User: How can a nanobody grip a mostly helical site where exposed hydrophobic side chains lie among charges of both signs? The target is shikimate dehydrogenase from Sulfurisphaera tokodaii.

Target: MLEINYDTKLLGVVGENISYTLSPAIHNYSFQELGINAVYLAFDIKSDEFKEIFPGLVKIAYGLNITIPYKEIAIKYVEAQSEAKRIGAINTIFNGKGYNTDYIAIKSLVQERIDKFETCTIFGAGGAARAAIFALHDLDCSINVINRSKEKAEKLIEEMRNKNIEIKITYNCKSDIIVNSTPNPDFVPDECVNGKLVIDFVYKPVITSLIKRAQNKNIKTINGIEILVRQAMEAEKIWFGKSLEDEEVVNYLYARKLIW

Starting nanobody: EVQLLESGGGEVQPGGSLRLSCAASGFTFKYAVMSWYRQAPGKQREWVSTIGLKDIKDYAESVKGRFTISRDNAKNTLYLQMSSLRAEDTAVYYCAKDGWRRNDNGLGLIIYWGQGTLVTVKP

Backbone model:
């Protein structure tokens, strides 16, 4: 159990309607195990109050994470670093600087899991798809998108073109890497479960129907929980220069029945 | 090599008690997530209880209030104290080291099993 005193550092995640977030469980466990005198809270802030409250939090907190819907607007309050500046979105703040550990997590996990790939197909056109696009583009993957809403896919193409990233809308899902960025693992048809690597952003359950289908075909996988924990541990490296191993954190969440 | 050896099984009357033990070796016991599972005749193996990091414990609904999981990290031993035993508790009980492990192919649930110890609750 954390012992709170006047030296305790304040951290937290800022978002709207985030009562379900696992971030406090992850970080408070990690701080305790690492002997870091810190506490991590969820700051559920309404959109019409964000401009008033957020600047104060940036000044008071030792570090912050940012989630939906504030990742893009939060960049206005800090000096965005490296990839976060190009992406135009941050999820991590430290010392007035903004970072994107979602990008770091996806890029590093892909690099650890496979060596050679050329083509990527991403199902979905939302925020998770955007993060995957930047990470995979920087790994030299040619990017295709499949999405039910043509309008959302076309908006995504225009946004990425403005950032010098070409993506294509396709119905051909034969690729080296297949990514599900939608909330439904079953959106990816069986014939699209191919290639060298399958990524599913869904993490409840840990082994989704998509991940299971990939495993049955001996295709390498990246689970949503791996991405969630990796981005959290990368944020801790920014804040404190150390973190736990990802596997330890995953097993903590499992033992707490927060994932299954 | 992970090794799990269960003991303490046997026959008991309804309402009775038994304590199962599992001697563990081949891994750092104090960091492990340890579980008990059971398999009744003709049934699938089912989860009974887990003890994780920092003494976090959880139980299947069917055994809550009757079974207590514990561990002795100095002796590398997992325990299951069973009380108020019922005929439905008759099964082979397995010690397990389970948890998520990252490998070359991804993240998978890995379960290392002991050989089991039989618990029989007389009708």
């Amino acid at each position: 159990m954390l012992e709170i005193n006047y030296d305790t550092k304040l951290l937290g995640v800022v978002g709207e309607n985030i009562s379900y977030t696992l971030s406090p469980a992850i970080h408070n466990y990690s701080f305790q195990e690492l002997g870091i005198n810190a506490v991590y809270l969820a700051f559920d802030i309404k959109s019409d109050e964000f401009k008033e409250i957020f600047p104060g939090l940036v000044k008071i907190a030792y570090g912050l994470n940012i989630t939906i819907p504030y990742k893009e607007i939060a960049i206005k309050y800090v000096e965005a670093q490296s990839e976060a500046k190009r992406i135009g979105a941050i999820n991590t703040i430290f010392n007035g600087k903004g970072y994107n550990t979602d990008y770091i997590a996806i890029k590093s996990l892909v690099q650890e899991r496979i060596d050679k790939f050329e083509t990527c197909t991403i199902f979905g056109a939302g925020g998770a798809a955007r993060a995957a696009i930047f990470a995979l583009h920087d790994l030299d993957c040619s990017i295709n998108v499949i999405n039910r809403s043509k309008e959302k896919a076309e908006k995504l193409i225009e946004e990425m073109r403005n950032k010098n990233i070409e993506i294509k809308i396709t119905y051909n899902c034969k690729s080296d890497i297949i990514v599900n960025s939608t909330p439904n693992p079953d959106f990816v048809p069986d014939e699209c479960v191919n290639g060298k690597l399958v990524i599913d952003f869904v993490y409840k359950p840990v082994i989704t129907s998509l991940i299971k289908r990939a495993q049955n075909k001996n295709i390498k996988t990246i689970n949503g929980i791996e991405i969630l924990v990796r981005q959290a541990m990368e944020a801790e490296k920014i804040w404190f220069g150390k973190s736990l191993e990802d596997e330890e954190v995953v097993n903590y969440l499992y033992a707490r029945k927060l994932i299954w | 090599e992970v090794q799990l050896l269960e003991s303490g099984g046997g026959e008991v009357q309804p309402g009775g008690s038994l304590r199962l033990s599992c001697a563990a070796s081949g891994f750092t016991f104090k960091y492990a997530v340890m579980s008990w599972y059971r398999q009744a005749p003709g049934k699938q193996r089912e989860w009974v209880s887990t003890i994780g990091l920092k003494d976090i414990k959880d139980y299947a609904e069917s055994v809550k209030g009757r079974f207590t999981i514990s561990r002795d990290n100095a002796k590398n031993t997992l325990y299951l104290q069973m009380s108020s035993l019922r005929a439905e508790d008759t099964a082979v009980y397995y010690c397990a080291k389970d948890g998520w492990r990252r490998n070359d192919n991804g993240l998978g649930l890995i379960i290392y099993w002991g050989q089991g110890t039989l618990v029989t609750v007389k009708p």

Advisor: It has to cover nonpolar surface while leaving charged groups paired or in water. All structures and binding effects here are computed rather than measured. Substituted residues are the binder's, and their contact partners are the target's.

User: Binder K54 forms a salt bridge with target E33, I56 rests on R256, R101 grazes E247, and D104 grazes R113 and K220. Would you expect K54H, I56Y, R101H and D104W to help engagement?

Advisor: No, they are predicted to hinder it greatly. No reliable pose emerges, perhaps partly because the salt bridge goes as bulky rings arrive.

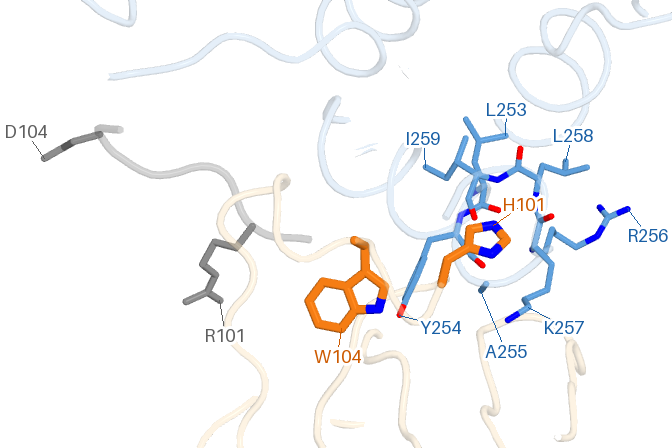
D104W and R101H overlaid on the earlier pose, with target Y254 to K257; old side chains are gray, new ones orange and target residues blue. These views use one predicted model apiece and draw its polar contacts as dashes; the text goes by what most predictions agree on, which may be fewer bonds.

User: In CDR3, W100 covers a patch of V206, I207, V250 and Y254, R102 pairs with E112, and N105 bonds backbone to backbone with T221. With K54H, W100Y, R102E and N105W, does the variant hold on as well?

Advisor: No, its predicted hold is far weaker, with no dependable placement. Reversing the charge beside target E112 may contribute.

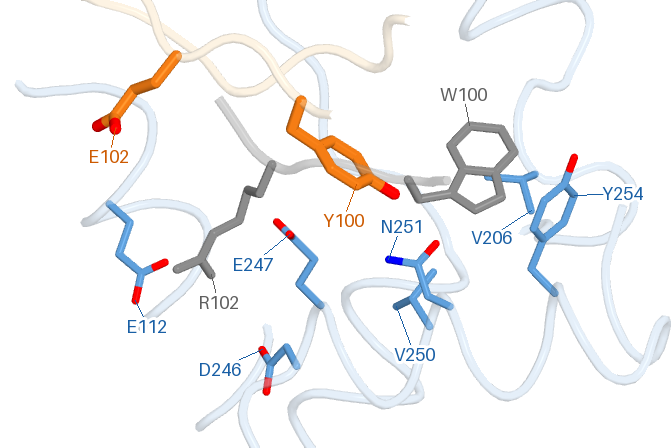
W100Y and R102E overlaid on the earlier pose, with target E112, V206 and Y254.

User: D98 skims Y254, G106 skims R113 and T221, and L107 lies against N223 and E226. Is D98E, R102H, G106Y and L107F an upgrade or a downgrade?

Advisor: A predicted downgrade. E98 hydrogen-bonds to target Y254, Y106 meets Q215, and F107 reaches I225 and V250, but these gains may not repay the lost E112 salt bridge.

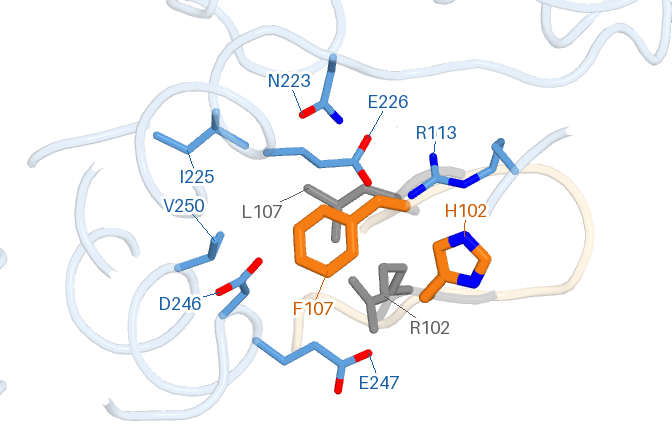
L107F and R102H, with target N223, I225, E226 and E247.

User: V33 touches A255, and D58 touches K257. V33Y, D58L and D98N would impair recognition: true?

Advisor: True, as modelled. Y33 spreads onto target Y254 and K257, while L58 loses contact. Removing an acid near that lysine is a possible cost.

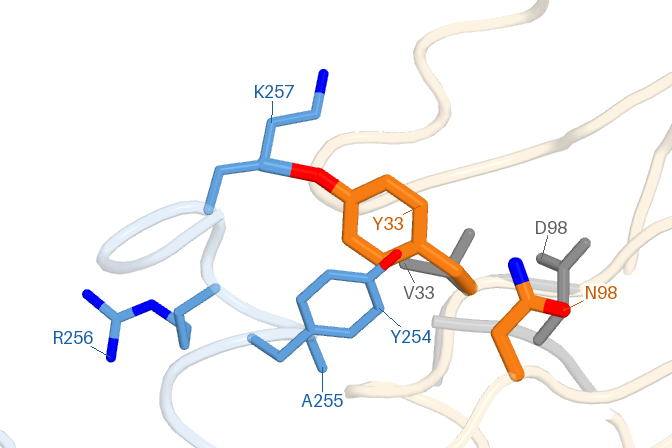
V33Y and D98N, with the old binder overlaid on the new pose beside target Y254 to K257.

User: L53 only brushes Y29. Should L53K, D98G, R102K and L107I help?

Advisor: No, predicted engagement falls sharply, and the pose is uncertain. Glycine's flexibility and isoleucine's branching near the backbone might unsettle CDR3.

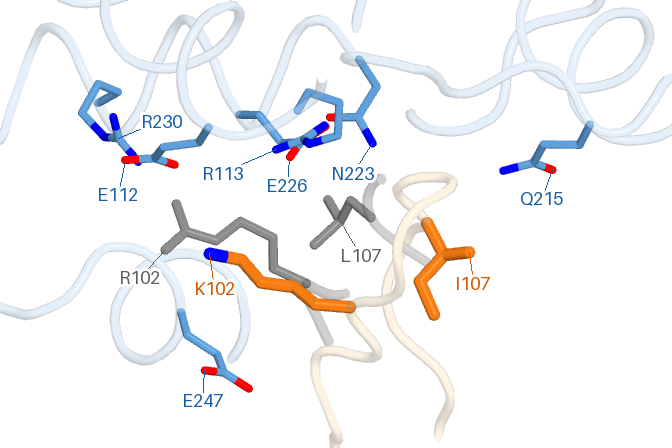
L107I and R102K, with target E112, N223 and E226.

User: L109 leans on Y254. Does the hold survive L53H, K54Y, L107Y and L109I?

Advisor: No, it is expected to be much weaker, and no clear pose forms. The two CDR3 leucines may fit spaces that other shapes fill poorly.

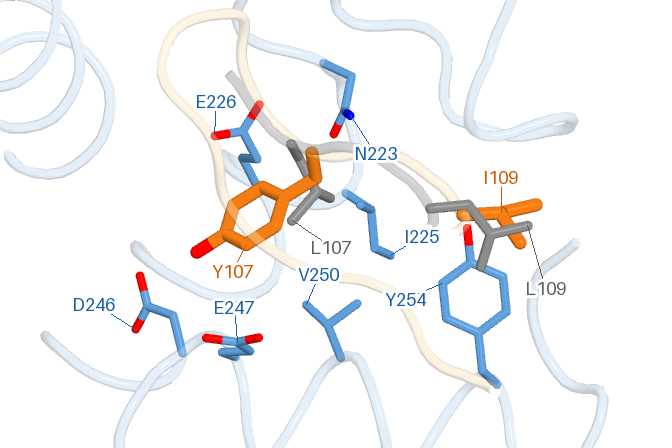
L107Y and L109I, with target N223, E226 and Y254.

User: G52 lightly touches A255, as N103 does R113. Is G52F, K54I, W100K and N103D a step up or down?

Advisor: A large step down in predicted binding, without a trustworthy pose. Putting a charge where tryptophan covers the hydrophobic patch is a likely cause.

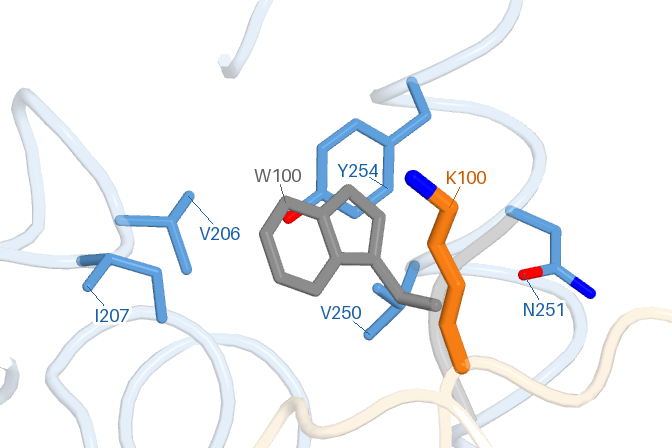
W100K, with target V206, I207, V250 and Y254.

User: G52D, R101H and G106T all replace residues with only glancing contacts. Would they impair recognition?

Advisor: Yes, predicted recognition suffers. T106 gains a hydrogen bond to target T221, but binder R102 loses its backbone bond to E247, suggesting that the loop shifts.

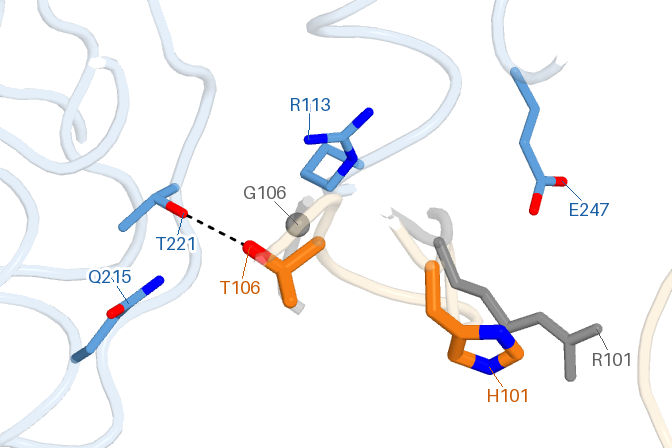
G106T and R101H, with target T221 and E247.

User: Still in the starting design, Y31 has no stable partner, L53 brushes Y29 and D58 touches K257. Would you expect Y31N, L53A and D58N to help?

Advisor: Yes, they are predicted to help, and this becomes the working design. N58 hydrogen-bonds to the target's A255 backbone and lies against R256 and K257. Its amide can donate a bond that aspartate cannot, which may explain the gain, though trimming the other two side chains could also matter.

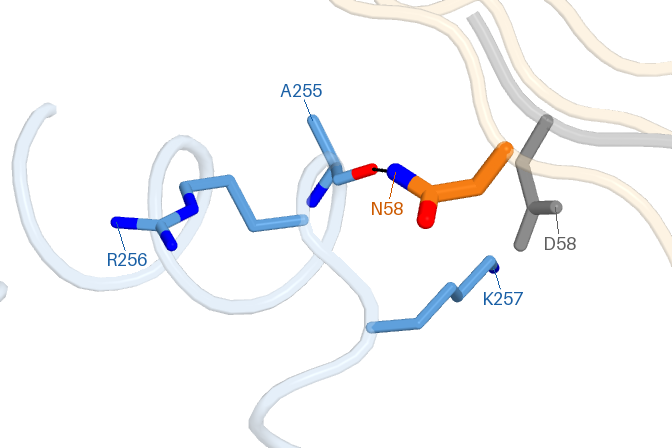
D58N, with target A255, R256 and K257.

User: Now D98 hydrogen-bonds to Y254, W100 covers the patch, N105 meets K220 and T221, and G108 has no lasting contact. With D98T, W100F, N105L and G108K, does it hold as well?

Advisor: Yes, even better in the prediction, so all four carry forward. F100 keeps tryptophan's contacts, T98 rests on Y254, L105 adds N218, and K108 grazes I207 and Q215. Elsewhere, binder K30 pairs with E33, while I56 loses its contacts. A smaller, wholly nonpolar ring may seat better, but no substitution is isolated.

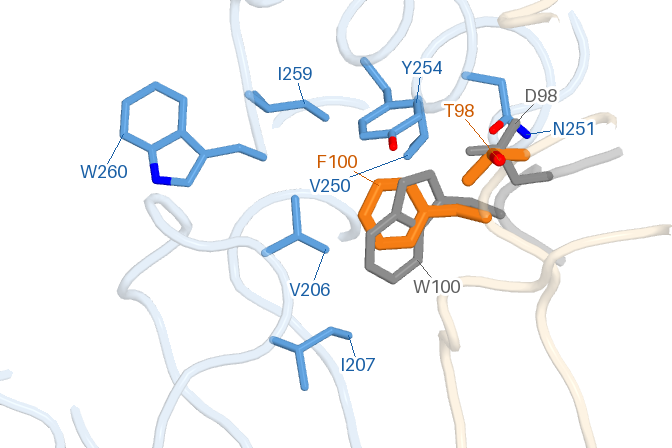
W100F and D98T, with target V206, I207, V250 and Y254.

User: With I56 free, N58 now just grazing K257, and T98 and F100 on Y254, is I56D, N58E, T98S and F100Y an upgrade or a downgrade?

Advisor: A computed downgrade, although both acids form salt bridges with K257, S98 hydrogen-bonds to Y254 and Y100 keeps the patch. The contacts don't explain it; burying tyrosine's hydroxyl or crowding two acids might.

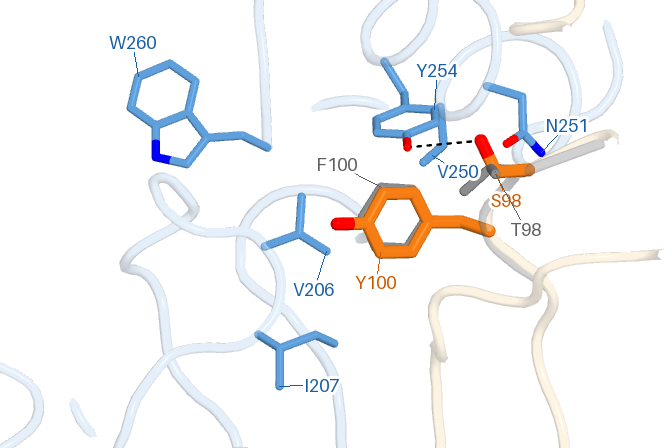
F100Y and T98S, with target V206, V250 and Y254.

User: K30 pairs with E33, G52 skims A255, K54 now lies along R256, and I56 remains free. K30R, G52N, K54L and I56D would impair recognition: true?

Advisor: Not true; predicted recognition improves, giving a new working design. R30 keeps the E33 bridge, N52 brushes A255 and K257, L54 rests on R256, and D56 pairs with K257. Removing a positive charge and adding a negative one plausibly suits this basic stretch, though the previous variant shows that D56 is no guarantee.

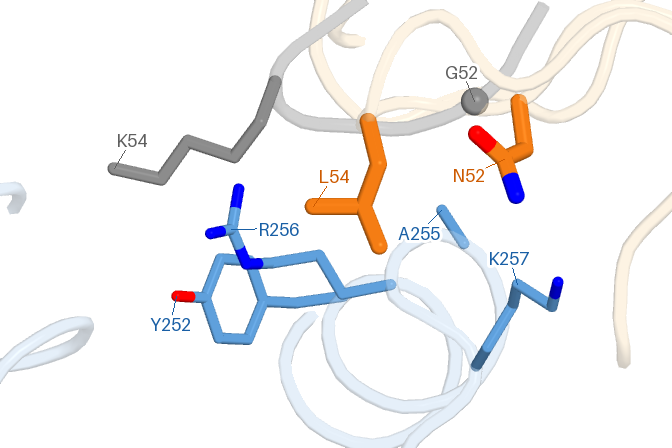
K54L and G52N, with target A255, R256 and K257.

User: N52 and R101 make only light contacts, while F100 covers the patch. Should N52S, F100I and R101P help engagement?

Advisor: No, they are expected to hinder it severely, leaving no convincing pose. Isoleucine lacks the ring's broad face, and proline may distort the loop.

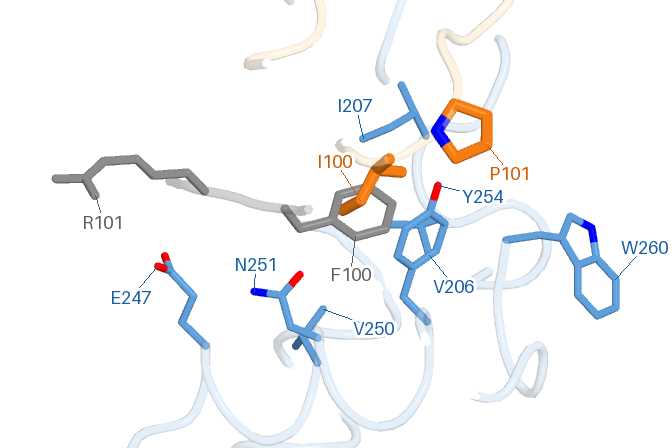
F100I and R101P overlaid on the earlier pose, with target V206, E247 and Y254.

User: D56 pairs with K257, T98 touches Y254, L105 meets N218 and K220, and L107 meets N223 and E226. Does the D56F, T98F, L105I and L107V variant hold as well?

Advisor: No, its modelled hold is weaker. I105 shifts toward Q215 and V107 keeps leucine's partners, but F56 finds none and F98 hardly reaches Y254. The lost salt bridge and packing probably contribute.

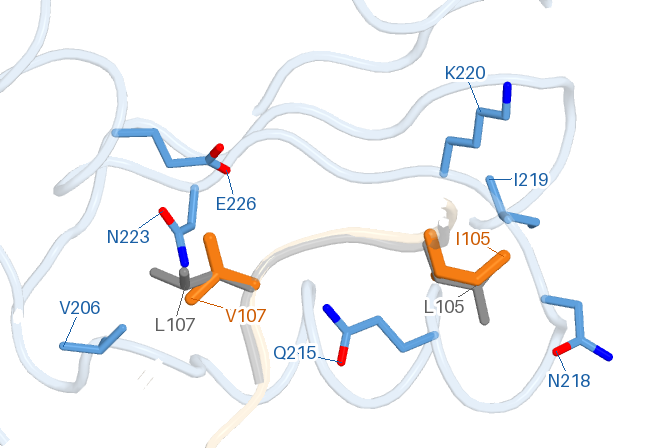
L107V and L105I, with target Q215, N218, N223 and E226.

User: V33 sits on Y254 and A255, L54 on R256, while G99 grazes N251 and Y254, and R101 grazes E247. Is V33P, L54G, G99N and R101A an upgrade or a downgrade?

Advisor: A large predicted downgrade. P33 keeps valine's contacts, but G54 releases R256, and binder N31, A53 and R102 lose hydrogen bonds to Y29, A255 and E247, respectively. Adding proline and moving glycines may reshape the loops.

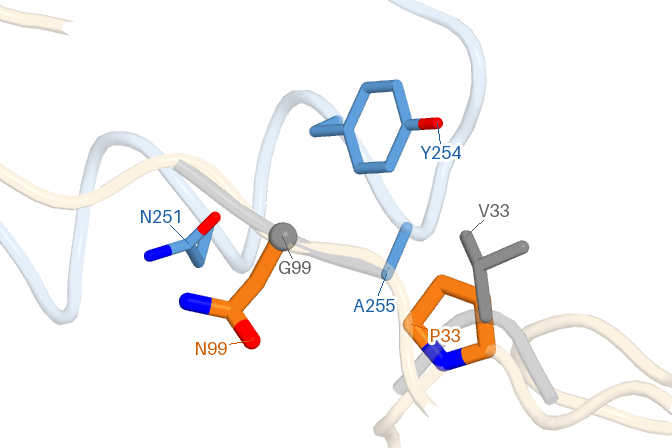
V33P and G99N, with target N251, Y254 and A255.

User: Which design comes out best overall?

Advisor: The one carrying K30R, Y31N, G52N, L53A, K54L, I56D, D58N, D98T, W100F, N105L and G108K. Its interface is confidently modelled, and its predicted binding is far better than the start's.

Final sequence: EVQLLESGGGEVQPGGSLRLSCAASGFTFRNAVMSWYRQAPGKQREWVSTINALDDKNYAESVKGRFTISRDNAKNTLYLQMSSLRAEDTAVYYCAKTGFRRNDLGLKLIIYWGQGTLVTVKP

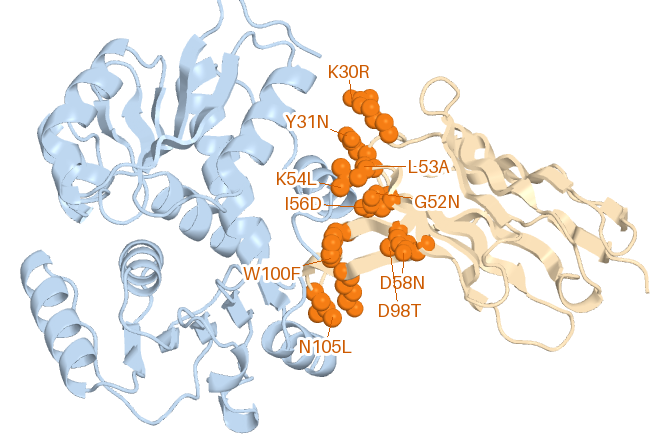
The final complex, with the target pale blue, the binder pale orange and changed side chains as orange spheres.

User: What does this target want from a binder?

Advisor: Substitutions come in groups, so individual preferences are inferences. The predictions favor phenylalanine, or the original tryptophan, at binder position 100 over target V206, I207, V250 and Y254, with binder V33, T98 and L109 also against Y254. They favor leucine at 105, whose backbone pairs with T221, leucine at 107 against N223 and E226, and arginine at 102, whose backbone bonds to E247.

Around that core, they favor a base at 30 for E33, asparagine at 31 for Y29, a small residue at 53 against A255, leucine at 54 along R256, and an acid at 56 for K257. They disfavor variants that put lysine, isoleucine or tyrosine at 100, replace R102 or L107, or introduce proline or glycine into the loops.